The target was a GRAM domain-containing protein from the Chryseobacterium group.

Target sequence: MSSPIEIINSTNYIISGEISYMTVFCSSHYFFVKPNTNWESEKRGICPIVQVSAMIRTPRGVFTAKPFVSIGTAYSSFEVIQTRENVFCVTRSRNKTNKKSVILESSDHFF

Starting minibinder sequence: MKFKLTEENKRLIEKVMAEDKAKEVIKALEEASDMSKEEMIDFMFERFEEELTNKEMNVVFQIIVKQFN

In silico complex, binder last:
């Protein structure tokens, strides 16, 4: 069983997007993730990732996140975050499922 | 280009969700066939966000996106 790719939606909005790979032998994965949840792709062989893009679907409109871009990476977990009002980015995640507890301790409890 | 729901697409939908839910999703996709890709995605999300899981919505989303690409 190969490693799945995980997309963590750390925004209050629905997101959708695309995982793009270095080689034509690996078809793009498309994803849709509900607010504050995660999604894992189907298992594939290890293909280096060159881009993870996301669109954030809000009541005020659809916003495009700053994509994660690489010359080819085997890293398999990514997070979509909101950095400020209507500004979003896709970044690598190092500690996906445990990150919420750290954020709650270090962040304001009044979200 | 106009969205067209194939028999294979219908089987994929029927595989991942209950029969009555699948029928509603299929009907909604057919009703939205004249919409653009982004309009269709928004329509399906707005109608089904409380009824479908991430897994089920991803099946629907994949069907829409792959047909328009």
């Amino acid at each position: 069983m190969s490693s799945p790719i995980e997309i963590i939606n750390s925004t209050n909005y629905i997101i959708s997007g695309e995982i793009s790979y270095m080689t034509v032998f690996c078809s793009s994965h498309y994803f849709f993730v509900k607010p504050n949840t995660n999604w894992e792709s189907e298992k594939r062989g290890i293909c280096p990732i060159v881009q993870v893009s996301a669109m954030i679907r809000t009541p005020r409109g659809v916003f495009t996140a700053k994509p994660f871009v690489s010359i080819g990476t085997a890293y398999s977990s990514f997070e979509v975050i909101q950095t400020r009002e209507n500004v979003f980015c896709v970044t690598r995640s190092r500690n996906k499922t445990n990150k919420k507890s750290v954020i709650l301790e270090s962040s304001d409890h009044f979200f | 280009m106009k969205f067209k729901l194939t028999e294979e697409n219908k089987r994929l939908i029927e595989k991942v969700m209950a029969e009555d839910k699948a029928k509603e999703v299929i009907k909604a996709l057919e009703e939205a066939s004249d919409m653009s890709k982004e309009e269709m995605i928004d329509f399906m999300f707005e109608r089904f966000e409380e009824e479908l899981t991430n897994k089920e919505m991803n099946v629907v989303f994949q069907i829409i996106v792959k047909q328009f690409n």

All structures and effects on binding described here were computed, not measured.

## Step 1: Asn54Ala

Asn54Ala removed an amide from helix 4 of the binder. The starting design could not be placed reliably on the target, so Asn54 had no known partners. The mutant scored below the start and was dropped. Its placement was equally uncertain, leaving no contacts to explain the decline.

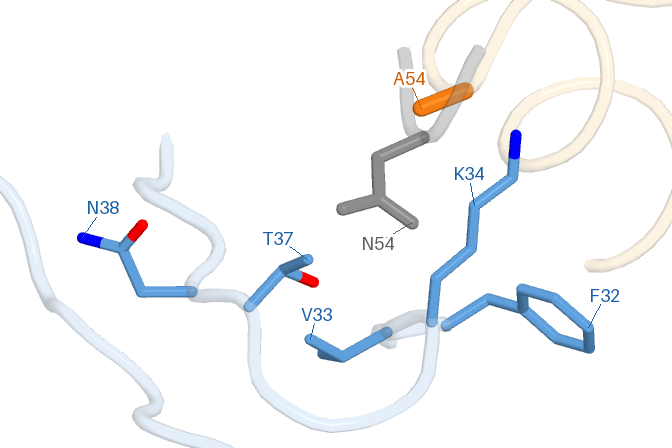
Asn54Ala near target residues Val33, Lys34, Thr37 and Asn38, with the old side chain gray, the new one orange and the target blue. Here and below, any dashes link polar atoms that lie close in one sampled model; some don't hold up in repeat predictions, and the text doesn't count them.

## Step 2: Phe45Thr + Glu49Tyr + Phe61Tyr

Phe45Thr + Glu49Tyr changed helix 3, and Phe61Tyr changed helix 4. None of the old residues had assignable contacts. The combination scored above the start and became the working design.

A defined interface appeared. Thr45 rested against target Phe32. Tyr49 lay against target Ile14, Lys34 and Pro35, and its backbone hydrogen-bonded to Lys34. Tyr61 met target Tyr30, Phe31, Phe32 and Ser16, forming a hydrogen bond with the serine. Tyrosine's ring and hydroxyl plausibly suited this partly greasy, partly polar surface, but no single mutation could be credited.

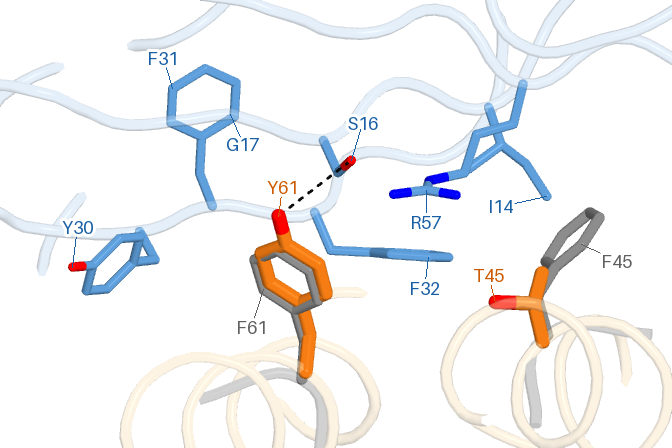
Phe61Tyr and Phe45Thr with target residues including Ser16, Tyr30, Phe31 and Phe32.

## Step 3: Asn69Gln

Asn69Gln lengthened the binder's C-terminal side chain, which hydrogen-bonded to target Tyr30. The result was about level with the working design, and Asn69 stayed. Glutamine made the same bond, suggesting that either amide could reach.

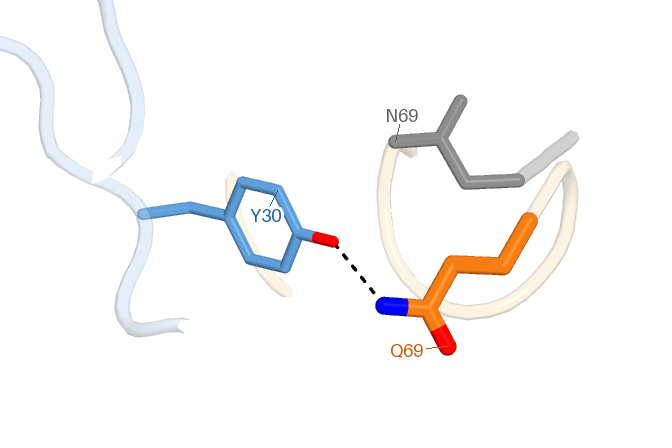
Asn69Gln beside target Tyr30.

## Step 4: Arg47Lys

Arg47Lys altered a helix 3 residue that had no lasting contact with the target. It scored much like the working design and was not adopted. Lysine also stayed clear of the target and preserved the positive charge, so the interface probably felt little difference.

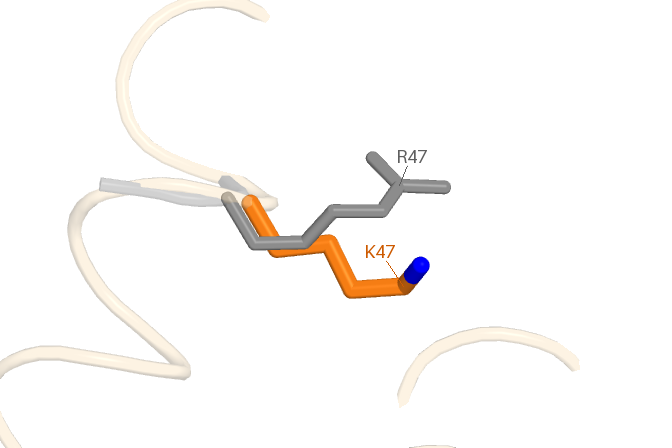
Arg47Lys, with no target residue near enough to be drawn.

## Step 5: Met57Ser

Met57Ser shortened a helix 4 side chain that leaned on target Phe32. This variant scored below the working design and was discarded. Serine still touched Phe32, but the binder's Thr45 no longer did. Thinner coverage of the ring may have mattered in this version of the interface.

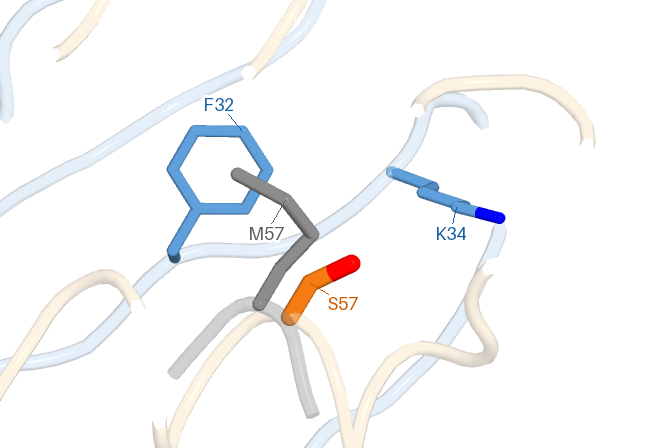
Met57Ser near target Phe32 and Lys34.

## Step 6: Asn58Ser

In helix 4, Asn58Ser replaced a residue that contacted target Phe31, Phe32 and Trp39 and hydrogen-bonded to the Phe32 backbone. The mutant scored far above the working design and took its place.

Ser58 kept that backbone bond and the contacts with Phe31 and Trp39. It gave up its packing with Phe32 but added a hydrogen bond to Trp39. The binder's Asn54 now reached target Val33, while Tyr61 drew away from target Phe31 and Phe32, and Gln62 lost a bond to the backbone of target Tyr30. The small hydroxyl side chain probably fitted among the aromatic residues better than the amide, satisfying two polar partners in little space.

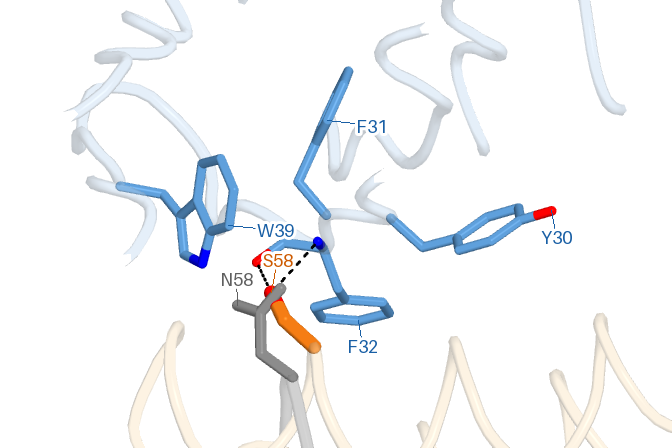
Asn58Ser among target Tyr30, Phe31, Phe32 and Trp39.

## Step 7: Tyr49Arg + Lys55His + Tyr61Leu

Tyr49Arg + Lys55His + Tyr61Leu replaced both interface tyrosines and a lysine that only grazed target Trp39. Tyr49 had covered target Ile14, Lys34 and Pro35, and Tyr61 had engaged target Ser16 and Tyr30. Together the mutations scored below the working design, and none was kept.

Arg49 retained only Ile14. Leu61 touched Tyr30 and Phe32 but had no hydroxyl to offer Ser16, and His55 remained marginal. Some contacts formed elsewhere, but the salt bridge from binder Glu38 to target Arg57 broke. Losing the tyrosines was a likely, though unisolated, cause.

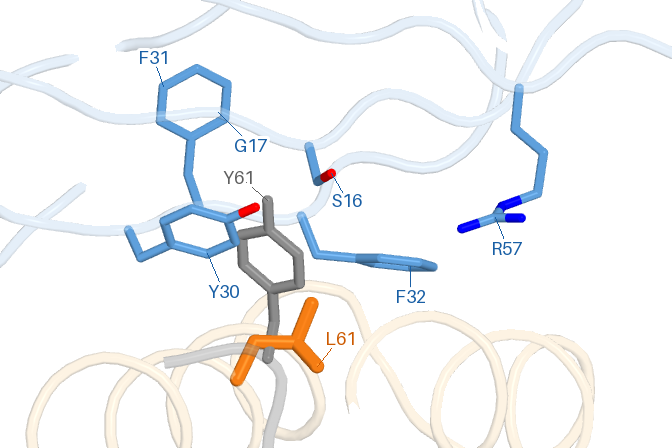
Tyr61Leu with target residues including Ser16, Tyr30 and Phe32.

## Step 8: Gln62Glu

Gln62Glu put a negative charge on a helix 4 residue lying against target Tyr30. The design scored about the same, so Gln62 remained. Glutamate preserved the contact, which apparently depended more on shape than on charge.

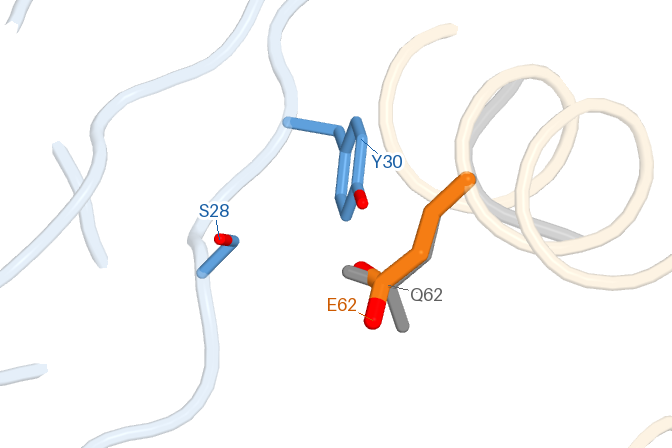
Gln62Glu near target Ser28 and Tyr30.

## Step 9: Tyr49Phe + Thr53Arg + Lys55Arg

Tyr49Phe + Thr53Arg + Lys55Arg took the hydroxyl from the ring covering target Ile14, Lys34 and Pro35, and changed two residues that merely brushed target Lys34 and Trp39, respectively. This set fell far below the working design and was rejected.

Phe49 touched Ile14, Phe32 and Lys34, but lost Pro35 and the backbone bond to Lys34. Arg53 still made little contact, while Arg55 formed a salt bridge with target Glu42. However, binder Glu38 and Ile41 both left target Arg57, and Tyr61 lost its bond to target Ser16. Such scattered losses suggested that the binder had shifted.

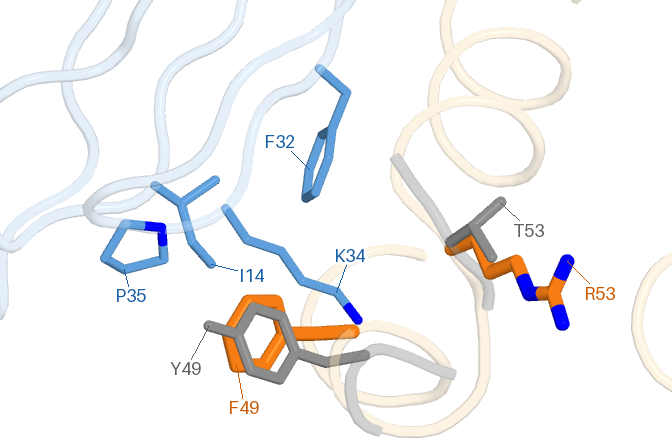
Tyr49Phe and Thr53Arg near target Ile14, Phe32, Lys34 and Pro35.

## Step 10: Asp42Gly + Ser58Asp + Gln62Met

Asp42Gly + Ser58Asp + Gln62Met changed a helix 3 residue that skimmed target Arg57, the serine bonded to target Phe32 and Trp39, and the glutamine against target Tyr30. The variant scored far below the working design and was dropped.

It could no longer be placed with confidence. Aspartate may have buried a charge among aromatic rings, and, unlike serine, it normally cannot donate a hydrogen bond. Glycine may also have weakened helix 3.

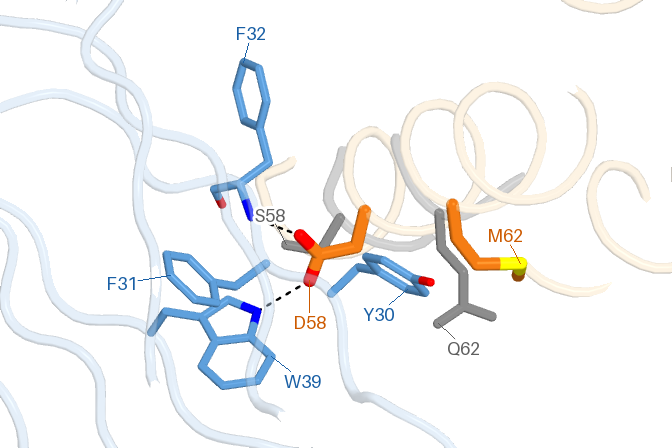
Ser58Asp and Gln62Met near target Tyr30, Phe31, Phe32 and Trp39.

## Step 11: Tyr49Asp + Met57Ile + Gln62Met

Tyr49Asp + Met57Ile + Gln62Met altered the binder's cover over three target sites: the Ile14, Lys34 and Pro35 patch, Phe32, and Tyr30. It scored below the working design, which stood unchanged.

Ile57 and Met62 kept their partners, but Asp49 held only the backbone bond to Lys34, and binder Asn54 lost its packing against that lysine. A short, charged side chain probably could not replace the ring at position 49.

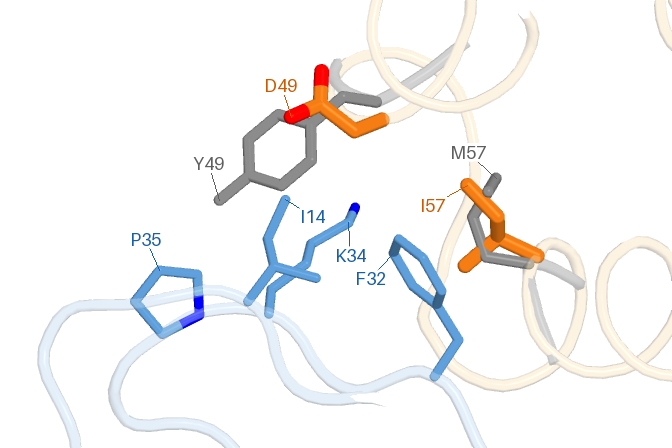
Tyr49Asp and Met57Ile near target Ile14, Phe32, Lys34 and Pro35.

## Step 12: Lys21Leu + Asp34Asn + Gln62Glu

Lys21Leu + Asp34Asn + Gln62Glu changed two binder residues away from the interface, in helix 2 and a loop, along with the glutamine touching target Tyr30. The set scored roughly level with the working design and was not carried forward. Leu21 and Asn34 found no stable partners, and Glu62 again met Tyr30. A new salt bridge from binder Lys55 to target Glu42 brought no evident benefit.

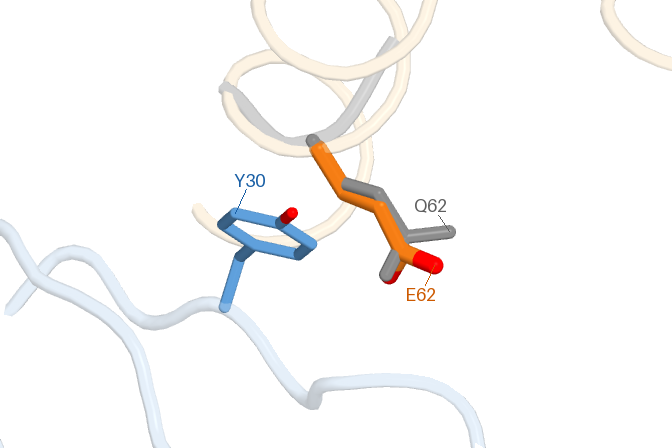
Gln62Glu beside target Tyr30.

## Step 13: Ile41Tyr + Tyr49Gln + Val65Leu

Ile41Tyr + Tyr49Gln + Val65Leu replaced the isoleucine against target Arg57, the tyrosine over target Ile14, Lys34 and Pro35, and the valine against target Tyr30. The outcome lay far below the working design, and all three were discarded.

Tyr41 met target Ser16 and Phe32 instead, hydrogen-bonding to the serine. Binder Thr45 now touched target Arg57, but the salt bridge from Glu38 was gone. Gln49 kept only its backbone bond, while Leu65 stayed on Tyr30. The new contacts seemingly could not offset the uncovered patch and broken ion pair.

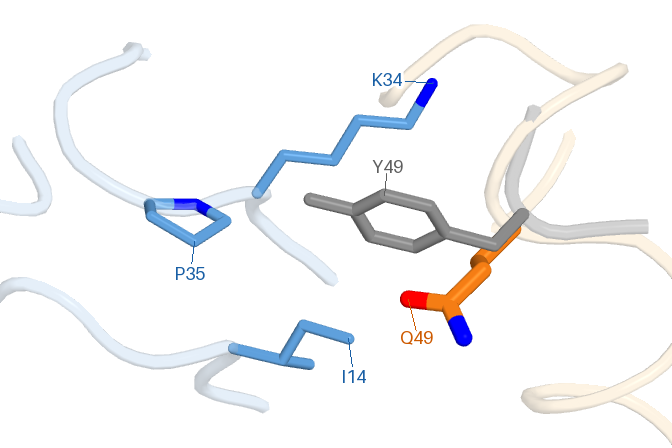
Tyr49Gln near target Ile14, Lys34 and Pro35.

## Step 14: Tyr49Phe + Met57Phe + Val65Leu

Tyr49Phe + Met57Phe + Val65Leu put large hydrophobic residues where the binder met the target's Ile14, Lys34 and Pro35 patch, Phe32, and Tyr30. The trio scored below the working design and was set aside.

Phe49 kept its backbone bond and its contacts with Ile14 and Lys34, but again missed Pro35. Phe57 touched Phe32 and Lys34, Leu65 remained on Tyr30, and binder Tyr61 regained target Phe31 and Phe32. With these gains, the contacts did not clearly explain the decline.

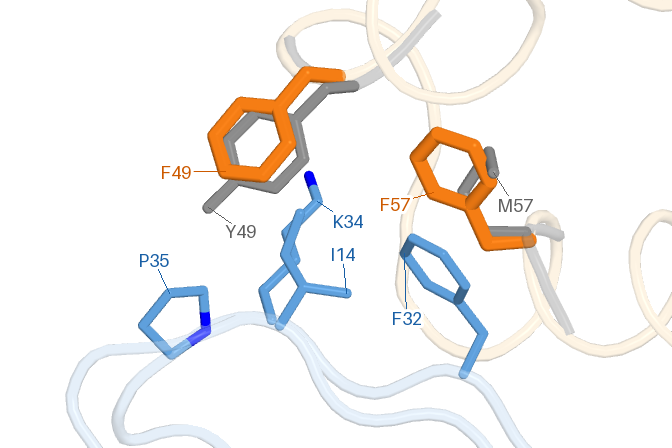
Tyr49Phe and Met57Phe near target Ile14, Phe32, Lys34 and Pro35.

## Step 15: Val65Phe

Val65Phe enlarged a helix 4 residue resting on target Tyr30. On its own it scored below the working design, so valine stayed. Phenylalanine touched the same tyrosine and found no further partner. The contacts gave no cause, though a poorer fit for bulk would agree with both Val65Leu variants.

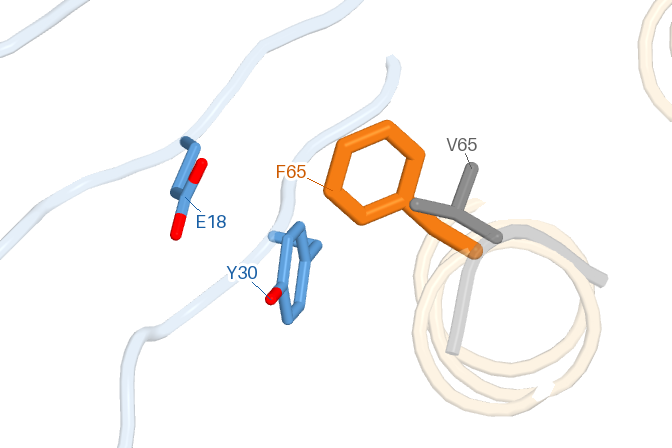
Val65Phe near target Glu18 and Tyr30.

## Step 16: Leu52Phe + Asn54Pro + Gln62Met

Leu52Phe + Asn54Pro + Gln62Met involved a loop residue whose backbone bonded to target Lys34, an asparagine early in helix 4, and the glutamine against target Tyr30. Asn54 had nestled against target Val33 and Lys34, hydrogen-bonding to Thr37 and to the backbones of Lys34 and Asn38. The mutant scored far below the working design and was rejected.

No reliable binding position remained. Proline cannot donate hydrogen bonds, so collapse of the Asn54 network was a plausible cause, although the other mutations may have contributed.

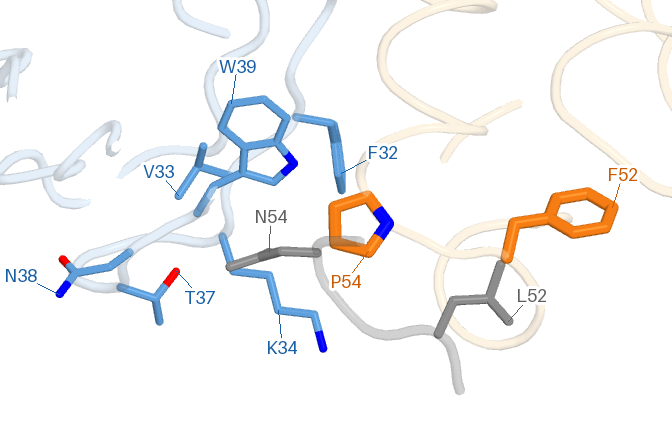
Asn54Pro and Leu52Phe with target residues including Val33, Lys34, Thr37 and Asn38.

## Step 17: Met57Ser

Met57Ser again shortened the side chain against target Phe32, now with Ser58 beside it. This time it scored on a par with the working design, and Met57 was retained. Ser57 still touched Phe32, and binder Tyr61 joined it there, while Asn54 lost its packing against target Lys34. Tyr61 may have compensated, suggesting that the value of methionine depended on its neighbors.

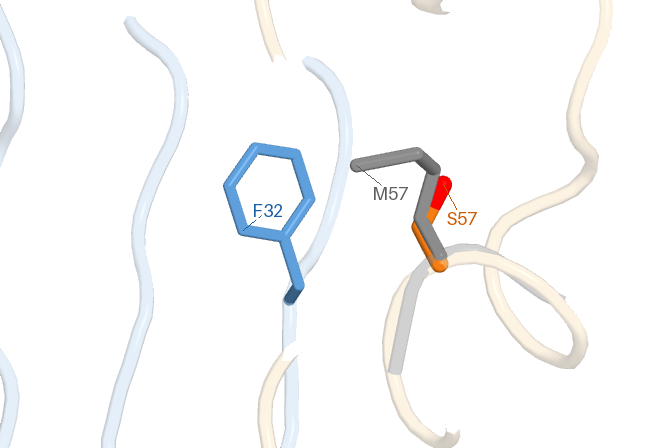
Met57Ser beside target Phe32.

## The final design

The best design was that of step 6, carrying Phe45Thr + Glu49Tyr + Asn58Ser + Phe61Tyr. It scored far above the start and had a confidently predicted interface.

Final sequence: MKFKLTEENKRLIEKVMAEDKAKEVIKALEEASDMSKEEMIDFMTERFYEELTNKEMSVVYQIIVKQFN

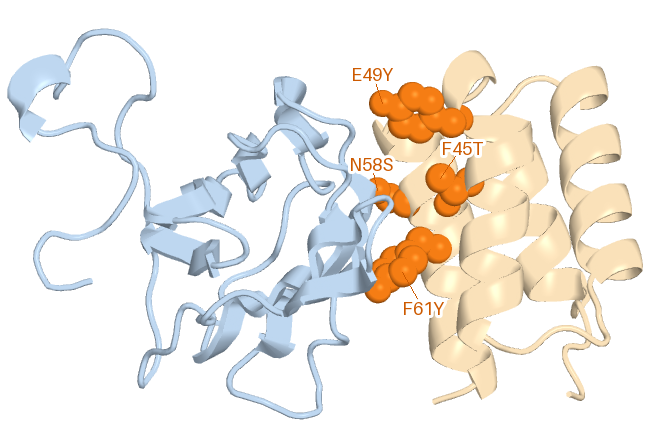
The final complex, with the target pale blue, the binder pale orange and the side chains that differ from the start as orange spheres.

The predictions favored binder helices 3 and 4 lying across the target's strand from Tyr30 to Val33 and the loop after it. The clearest preference was for small, neutral Ser58, bonded to target Trp39 and the Phe32 backbone. Asn54 supplied an amide for the polar groups around target Thr37, and the backbones of binder residues 49 and 52 held target Lys34. Tyrosine was favored at 49, covering target Ile14, Lys34 and Pro35, and at 61, bridging target Ser16 and Tyr30, although neither was tested alone.

Around this core, the modelled binder set Thr45 and Met57 against target Phe32, Glu38 and Ile41 against target Arg57, and Gln62, Val65 and Lys66 against target Tyr30. Position 62 tolerated glutamate, and position 57 tolerated serine once Ser58 was present. The predictions argued against extra bulk at 65 and a return to asparagine at 58. Less directly, through combined mutations, they disfavored aspartate at 58, proline at 54, replacement of either tyrosine, and changes that broke the salt bridge to target Arg57.